# Refining a nanobody against an OmpR/PhoB-type domain

The target was an OmpR/PhoB-type domain from a Terrabacteria group protein: MYGNEGKIPLTPTEFKLLLTLAAKPGVVYSRLQLLETLEDGILNDERTVDAHISRIRKKIEDDPSDPVYIQTVYGFGYRFGDRL

The starting nanobody, numbered sequentially along its chain, was: QVQLVESGGGLAQAGGSLRLSCAASGRTSSAYIMAWFRQPPGKEREFVAAGTWDESFVYYADSVKGRFTISRDNAKNTVYLQMNSLKPEDTAVYYCAALNLKSASRGEQRWYWGQGTQVTVSS

In silico complex, binder last:
């Protein structure tokens, strides 16, 4: 019984952010670099990069508190893990 | 876990059209994002287009918007890239790719790549 239940319900913004990271695995993107990929000019958006990453992790990570896809590089930003 | 085979590449004149196909086999799921990348001569591989398997979201590189369309045929497990209004700058090896988002299998890569198909656009 698998209608749309197996798909990942990403928003357009989440999809764009994930693709930015996933297209170049291992490359560390600063929060500013990632923000530039989102609807440019949204400077007061409570939906900061961190909030978007958190929502993506809840959707794609087995354990969002120990992520393997979108990794935090503390002090620098985020990257997409290529291998575990 | 998934094998991807591209076809449909070839020689086209500027302004012409080509349709690329990517047949997927092996373990497939709705959790894969299907994408097209290309590698122009002497340049790094670059993103072209991507979409979810159910076509709920699609995204195009700015350089191809309005000219290229990603689509799929569920019955054939095949993803297509319709390329219209071709330019010499579109000359590249085109790769089909799949990104697995739900299964972090030990040792398994997240991106799976096909072998590529050459597209050449003459002026």
């Amino acid at each position: 019984m698998y209608g749309n239940e197996g798909k990942i319900p990403l928003t357009p913004t989440e999809f764009k952010l994930l693709l930015t990271l996933a297209a170049k695995p291992g490359v560390v993107y600063s929060r500013l670099q990632l923000l530039e990929t989102l609807e440019d000019g949204i400077l007061n958006d409570e939906r900061t990069v961190d909030a978007h990453i958190s929502r993506i992790r809840k959707k794609i990570e087995d354990d969002p508190s120990d992520p393997v896809y979108i990794q935090t590089v503390y002090g620098f930003g985020y990257r997409f893990g290529d291998r575990l | 876990q998934v094998q991807l085979v591209e076809s449909g590449g070839g020689l086209a004149q500027a302004g012409g059209s080509l349709r690329l196909s990517c047949a997927a086999s092996g373990r497939t799921s709705s959790a894969y994002i299907m994408a097209w990348f290309r590698q122009p001569p002497g340049k790094e591989r670059e993103f072209v287009a991507a979409g979810t398997w159910d076509e709920s979201f699609v995204y195009y590189a700015d350089s191809v918007k309005g000219r290229f369309t990603i689509s799929r045929d569920n019955a054939k497990n095949t993803v297509y890239l319709q390329m219209n209004s071709l330019k010499p700058e579109d000359t590249a090896v085109y790769y089909c790719a799949a990104l697995n988002l739900k299964s972090a299998s030990r040792g398994e890569q997240r991106w799976y790549w096909g072998q590529g198909t050459q597209v050449t656009v003459s002026s």

The site combined a target helix bearing Phe15, Leu19 and Ala22 with loop residues Ile8 and Tyr69 and strand residue Phe80. The nanobody's CDR2 and framework lay against the helix, while CDR3 reached Ile8, Tyr69 and Phe80.

Every structure and binding effect described here was computed, not measured. Each candidate was built from and compared with the best design so far, called the reference. All changes were in the binder.

## 1. Leu101Phe

Leu101Phe, in CDR3, weakened the modelled interaction. Leucine had rested against target Ile8 and Leu18; phenylalanine left Leu18 and reached Ile60 and Tyr69. The pose shifted and binder Tyr59 lost target Leu19, suggesting that accommodating the ring had a cost in this design.

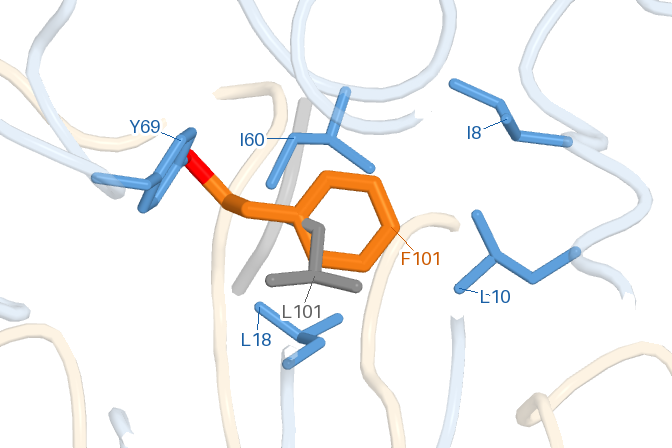
Leu101Phe is shown with the old side chain gray, the new one orange, and target residues including Ile8, Leu18 and Ile60 blue. Only one of the repeated predictions is pictured each time, with dashes for its possible hydrogen bonds; a bond that most other predictions lack is treated as absent in the text.

## 2. Ser105Arg

Ser105Arg left predicted binding about the same. Neither side chain at this CDR3 position touched the target consistently, so the added charge apparently found no partner.

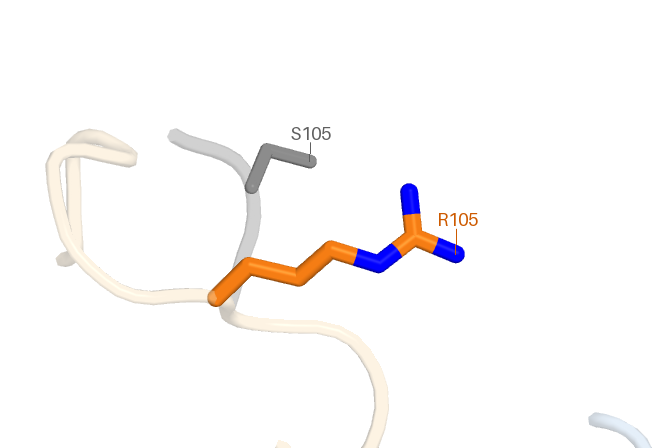
Ser105Arg is shown with no target residue near enough to draw.

## 3. Val58Ala

With Val58Ala, in CDR2, the modelled interaction got stronger, and this candidate became the reference. Neither residue made lasting target contact. However, binder Ala50 now met target Phe15, binder Leu101 reached target Ile60, and the backbone of binder Lys102 hydrogen-bonded to target Tyr69. The effect was probably indirect, perhaps through how the loops settled.

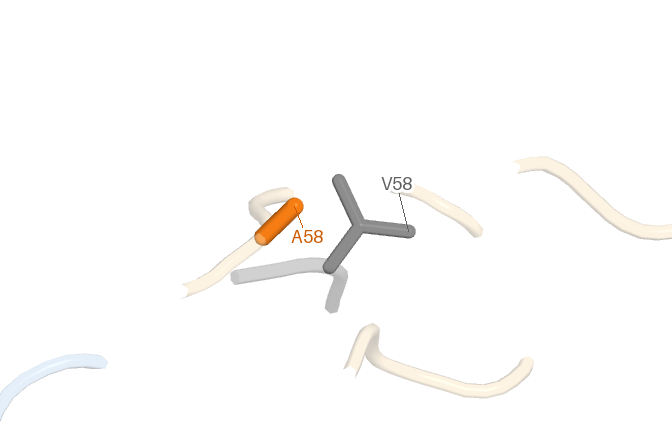
Val58Ala is shown without target residues, none being close enough.

## 4. Trp53Met

Trp53Met made little difference to predicted binding. This CDR2 position traded target Lys7 for Tyr2, while binder Ala50 lost target Phe15. The indole ring seemed dispensable.

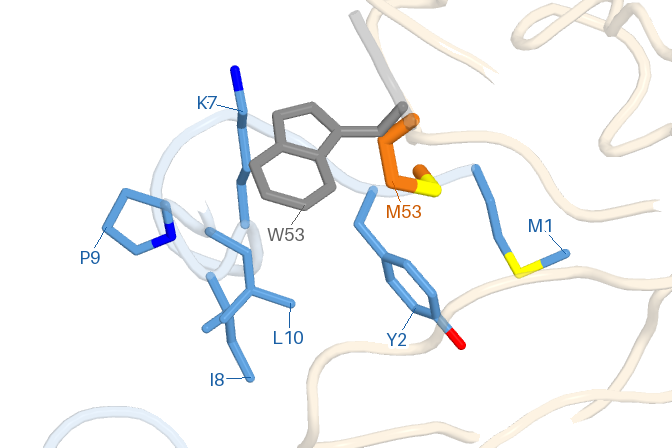
Trp53Met is shown near target Tyr2 and Lys7.

## 5. Tyr59Phe

Tyr59Phe, also in CDR2, left the modelled interaction essentially unchanged. The ring still lay against target Lys16 and Leu19 and added Phe15, suggesting that the hydroxyl contributed little.

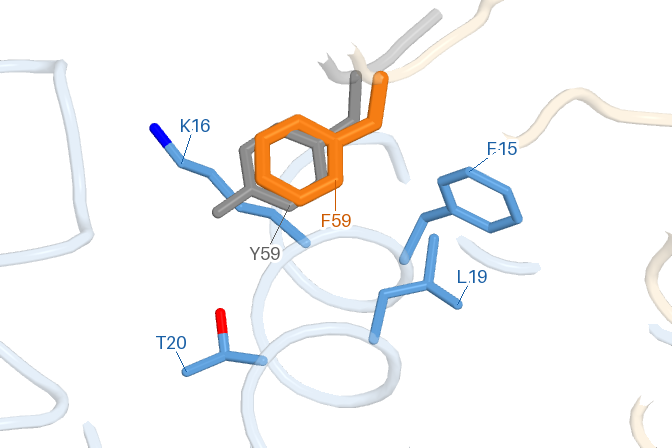
Tyr59Phe is shown beside target Phe15, Lys16 and Leu19.

## 6. Phe57Leu

Phe57Leu was predicted to strengthen binding and was carried forward. In a shifted pose, this CDR2 residue kept target Pro12 and Phe15 and added Leu10, while binder Lys102 hydrogen-bonded to the backbone of target Lys59. Binder Ala50 and Trp53 lost contacts. Leucine may have fitted the start of the helix better than a rigid ring.

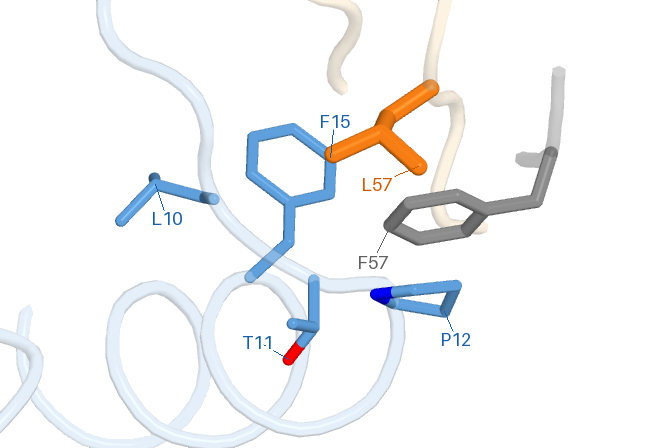
Phe57Leu is shown with target Leu10, Thr11, Pro12 and Phe15.

## 7. Ser30Pro/Leu57Val/Leu101Val

Ser30Pro/Leu57Val/Leu101Val made the modelled interaction much weaker. In CDR1, proline still touched target Gly6 but could not replace serine's hydrogen bond to its backbone. Binder Val57 lost target Leu10, and binder Val101 lost target Leu18. The valines may have been too short, although no change was tested separately.

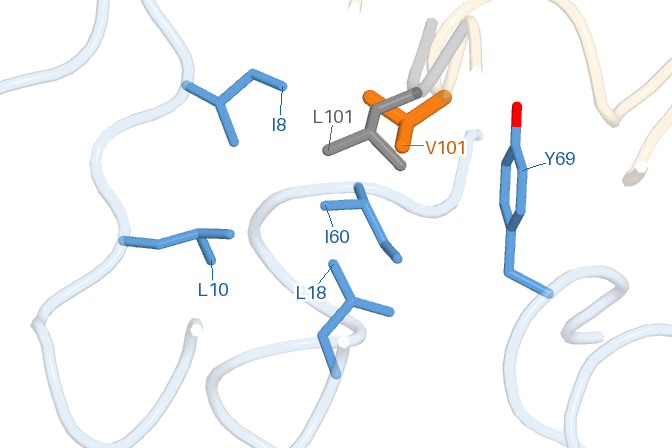
Leu101Val is shown among target Ile8, Leu18, Ile60 and Tyr69.

## 8. Leu101Phe/Arg106Tyr/Gly107Ser

Predicted binding weakened with Leu101Phe/Arg106Tyr/Gly107Ser, all in CDR3. Binder Phe101 kept leucine's hydrophobic partners but lost the backbone hydrogen bond to target Tyr69. Binder Tyr106 removed a positive charge near target Arg83 without finding a partner, and binder Ser107 only grazed target Leu84. Binder Lys102 also lost target Ile8 and Lys59, so a disturbed loop may have outweighed any relief of repulsion.

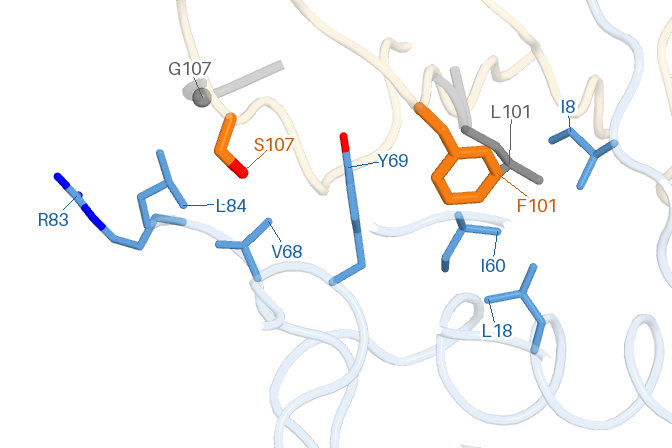
Leu101Phe and Gly107Ser are shown with target residues including Ile8, Tyr69 and Leu84.

## 9. Asn100Glu/Arg106His/Arg110Leu

Asn100Glu/Arg106His/Arg110Leu, all in CDR3, strengthened the modelled interaction and became the reference. Binder Glu100 preserved a backbone hydrogen bond to target Tyr69. Binder His106, replacing the arginine near the like-charged target Arg83, hydrogen-bonded to target Asp66 and lay against Val68. Binder Arg110 had held no steady contact in the previous reference, whereas Leu110 covered target Tyr69 and Phe80.

Elsewhere, binder Leu57 gained target Thr11, though binder Leu101 lost target Leu18. Reduced repulsion and added hydrophobic packing were both plausible causes, but the credit could not be divided.

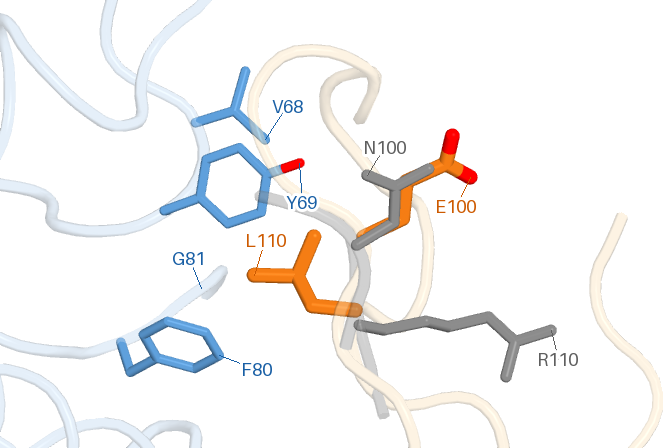
Arg110Leu and Asn100Glu are shown near target Val68, Tyr69 and Phe80.

## 10. Thr52Leu/Leu57Ile/His106Thr

Thr52Leu/Leu57Ile/His106Thr was predicted to weaken binding. In CDR2, Leu52 kept target Phe15 and added Leu10, but binder Ile57 lost target Leu10 and Thr11. Binder Thr106 gave up target Asp66 and only brushed Val68, and the backbones of binder Lys102 and Ala104 stopped bonding to target Tyr69. Losses in either loop could have been responsible.

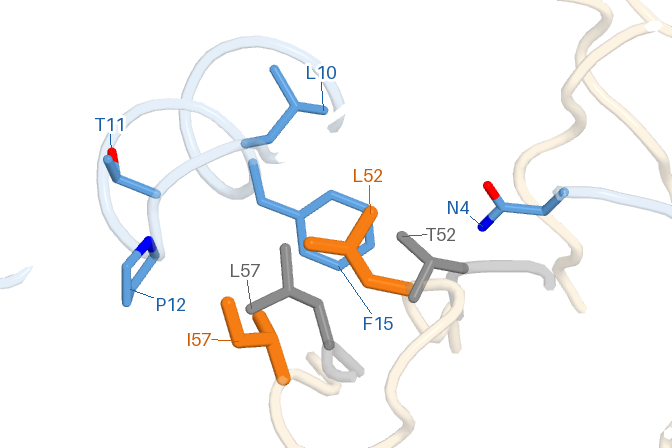
Leu57Ile and Thr52Leu are shown with target Leu10, Thr11, Pro12 and Phe15.

## 11. Ser30Ile/Thr52Ile/Glu100Val

With Ser30Ile/Thr52Ile/Glu100Val, the modelled interaction got weaker. Binder Ile30 lost serine's faint contact with target Gly6, while binder Ile52 kept target Phe15 and binder Val100 kept the backbone bond to target Tyr69. The pose shifted, loosening contacts with target Thr11, Leu19 and Asp82. The added hydrophobic groups found no new partners, but the cause of the shift was unclear.

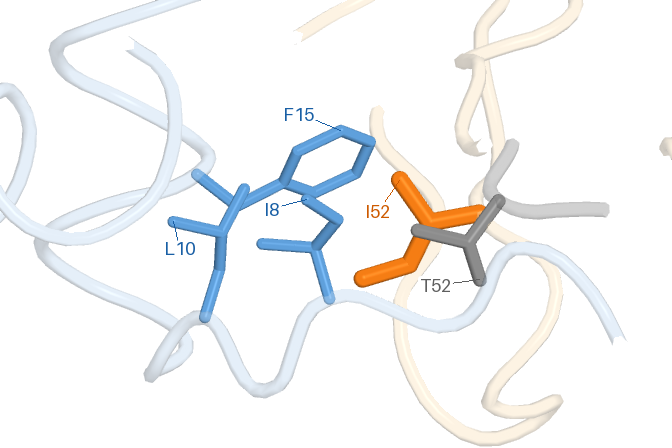
Thr52Ile is shown beside target Ile8, Leu10 and Phe15.

## 12. Ser103Thr

Ser103Thr had no appreciable effect on predicted binding. This CDR3 position bonded to target Tyr69 through its backbone, which threonine supplied too.

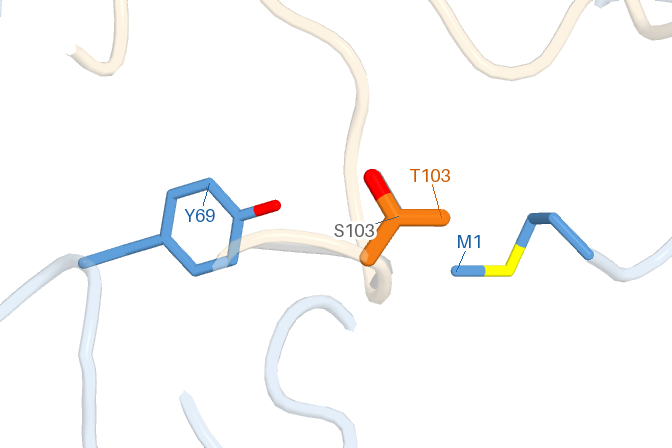
Ser103Thr is shown with target Met1 and Tyr69.

## 13. Leu101Phe

In the current reference, Leu101Phe left the modelled interaction about level. The ring kept target Ile60 and exchanged Ile8 for Leu10 and Leu18, while binder Leu57 lost target Thr11. Unlike in candidate 1, the pose held, suggesting that the ring's cost depended on the surrounding design.

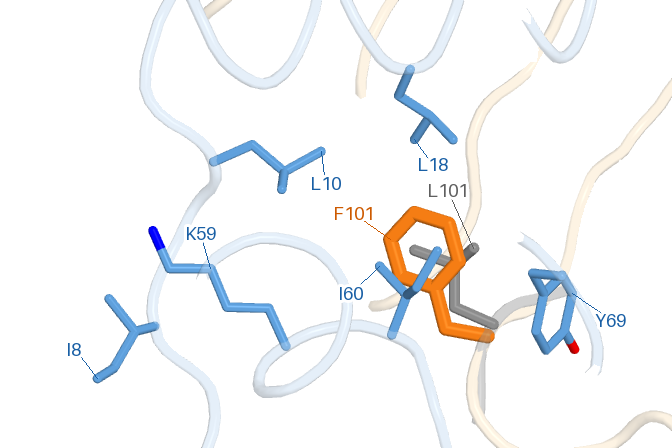
Leu101Phe is shown among target Ile8, Leu10, Leu18 and Ile60.

## 14. Ile33Ala/Leu101Gly/Gly107Arg

Ile33Ala/Leu101Gly/Gly107Arg was predicted to weaken binding greatly. Ala33, in CDR1, still touched target Phe15, but binder Gly101 lost target Ile8 and scarcely reached Ile60. Binder Arg107 lost the backbone hydrogen bond to target Asp82. The pose shifted, and binder Leu57 left target Leu10 and Thr11. Stripping hydrophobic bulk from the interface was a likely cause.

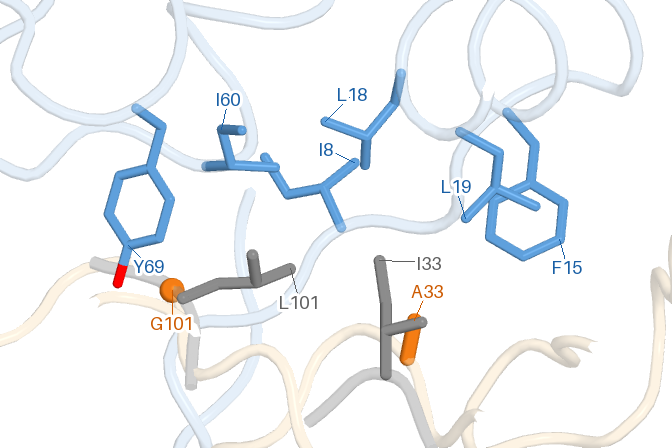
Leu101Gly and Ile33Ala are shown with target residues including Ile8, Phe15 and Ile60.

## 15. Ser103Arg

Predicted binding held steady with Ser103Arg. The backbone bond to target Tyr69 survived, again suggesting that this side chain mattered little.

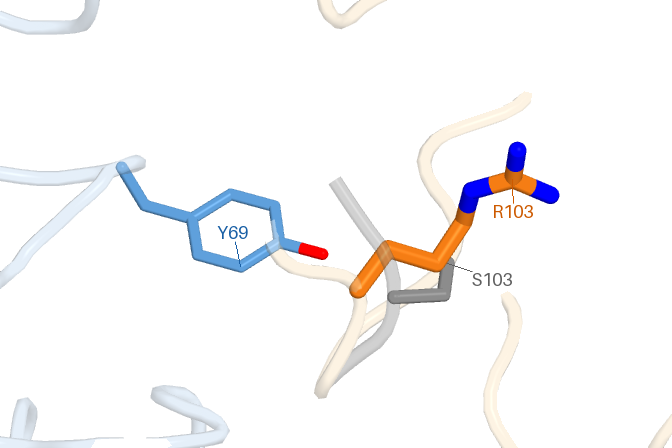
Ser103Arg is shown beside target Tyr69.

## 16. Gly107Arg

Gly107Arg alone left the modelled interaction much as it was. Arginine gave up the backbone bond to target Asp82 and only skimmed Asp82 and Arg83, while binder Ala104 lost target Tyr69. That these losses were tolerated pointed toward the other changes as the main problem in candidate 14.

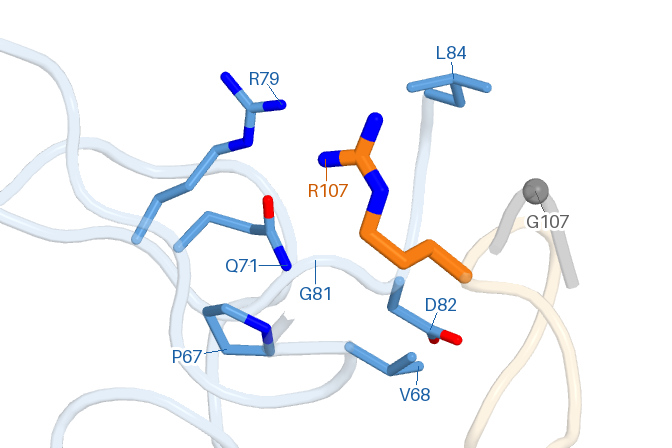
Gly107Arg is shown near target residues including Val68, Gly81 and Asp82.

## 17. Thr28Tyr/Ile33Asn/Tyr59Phe

Thr28Tyr/Ile33Asn/Tyr59Phe made the modelled interaction far weaker. No reliable pose emerged, so the new contacts could not be read. Binder Thr28, in CDR1, had held no steady contact, and Tyr59Phe had been neutral in an earlier reference. Suspicion therefore fell on polar asparagine replacing the isoleucine that met target Phe15, though this was not isolated.

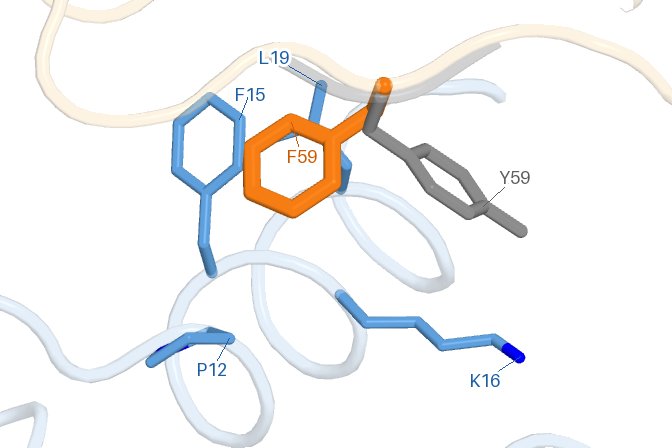
Tyr59Phe is shown with the variant laid onto the reference pose, beside target Phe15, Lys16 and Leu19.

## The resulting design

Candidate 9 was the best overall, carrying Phe57Leu/Val58Ala/Asn100Glu/Arg106His/Arg110Leu. Its interface was confidently modelled, and it was predicted to bind far more strongly than the start.

Its sequence was: QVQLVESGGGLAQAGGSLRLSCAASGRTSSAYIMAWFRQPPGKEREFVAAGTWDESLAYYADSVKGRFTISRDNAKNTVYLQMNSLKPEDTAVYYCAALELKSASHGEQLWYWGQGTQVTVSS

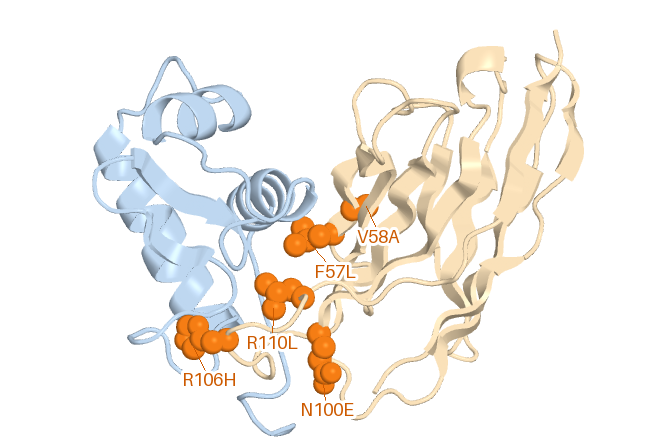
The final complex is shown with the target pale blue, the binder pale orange, and side chains differing from the start as orange spheres.

## What the target wants

The predictions favored hydrophobic cover along the target helix: binder Ile33, Leu57 and an aromatic ring at 59 around target Phe15, with binder Phe37, Phe47 and Trp111 over target Leu19, Ala22 and Ala23. Leucine at binder 57 and alanine at 58 were the only individually demonstrated gains.

In CDR3, they favored leucine at 101 against target Ile8 and Ile60, and backbone hydrogen bonds to target Tyr69. The best design also had histidine at binder 106 facing target Asp66 and leucine at 110 over target Tyr69 and Phe80, both replacing arginines. Binder positions 53, 103, 105 and 107 tolerated the single changes tried.

The predictions argued against small or polar residues at binder 33, shortening 101, and beta-branched residues at 57, although all were tested only in combinations. Phenylalanine at binder 101 was neutral at best.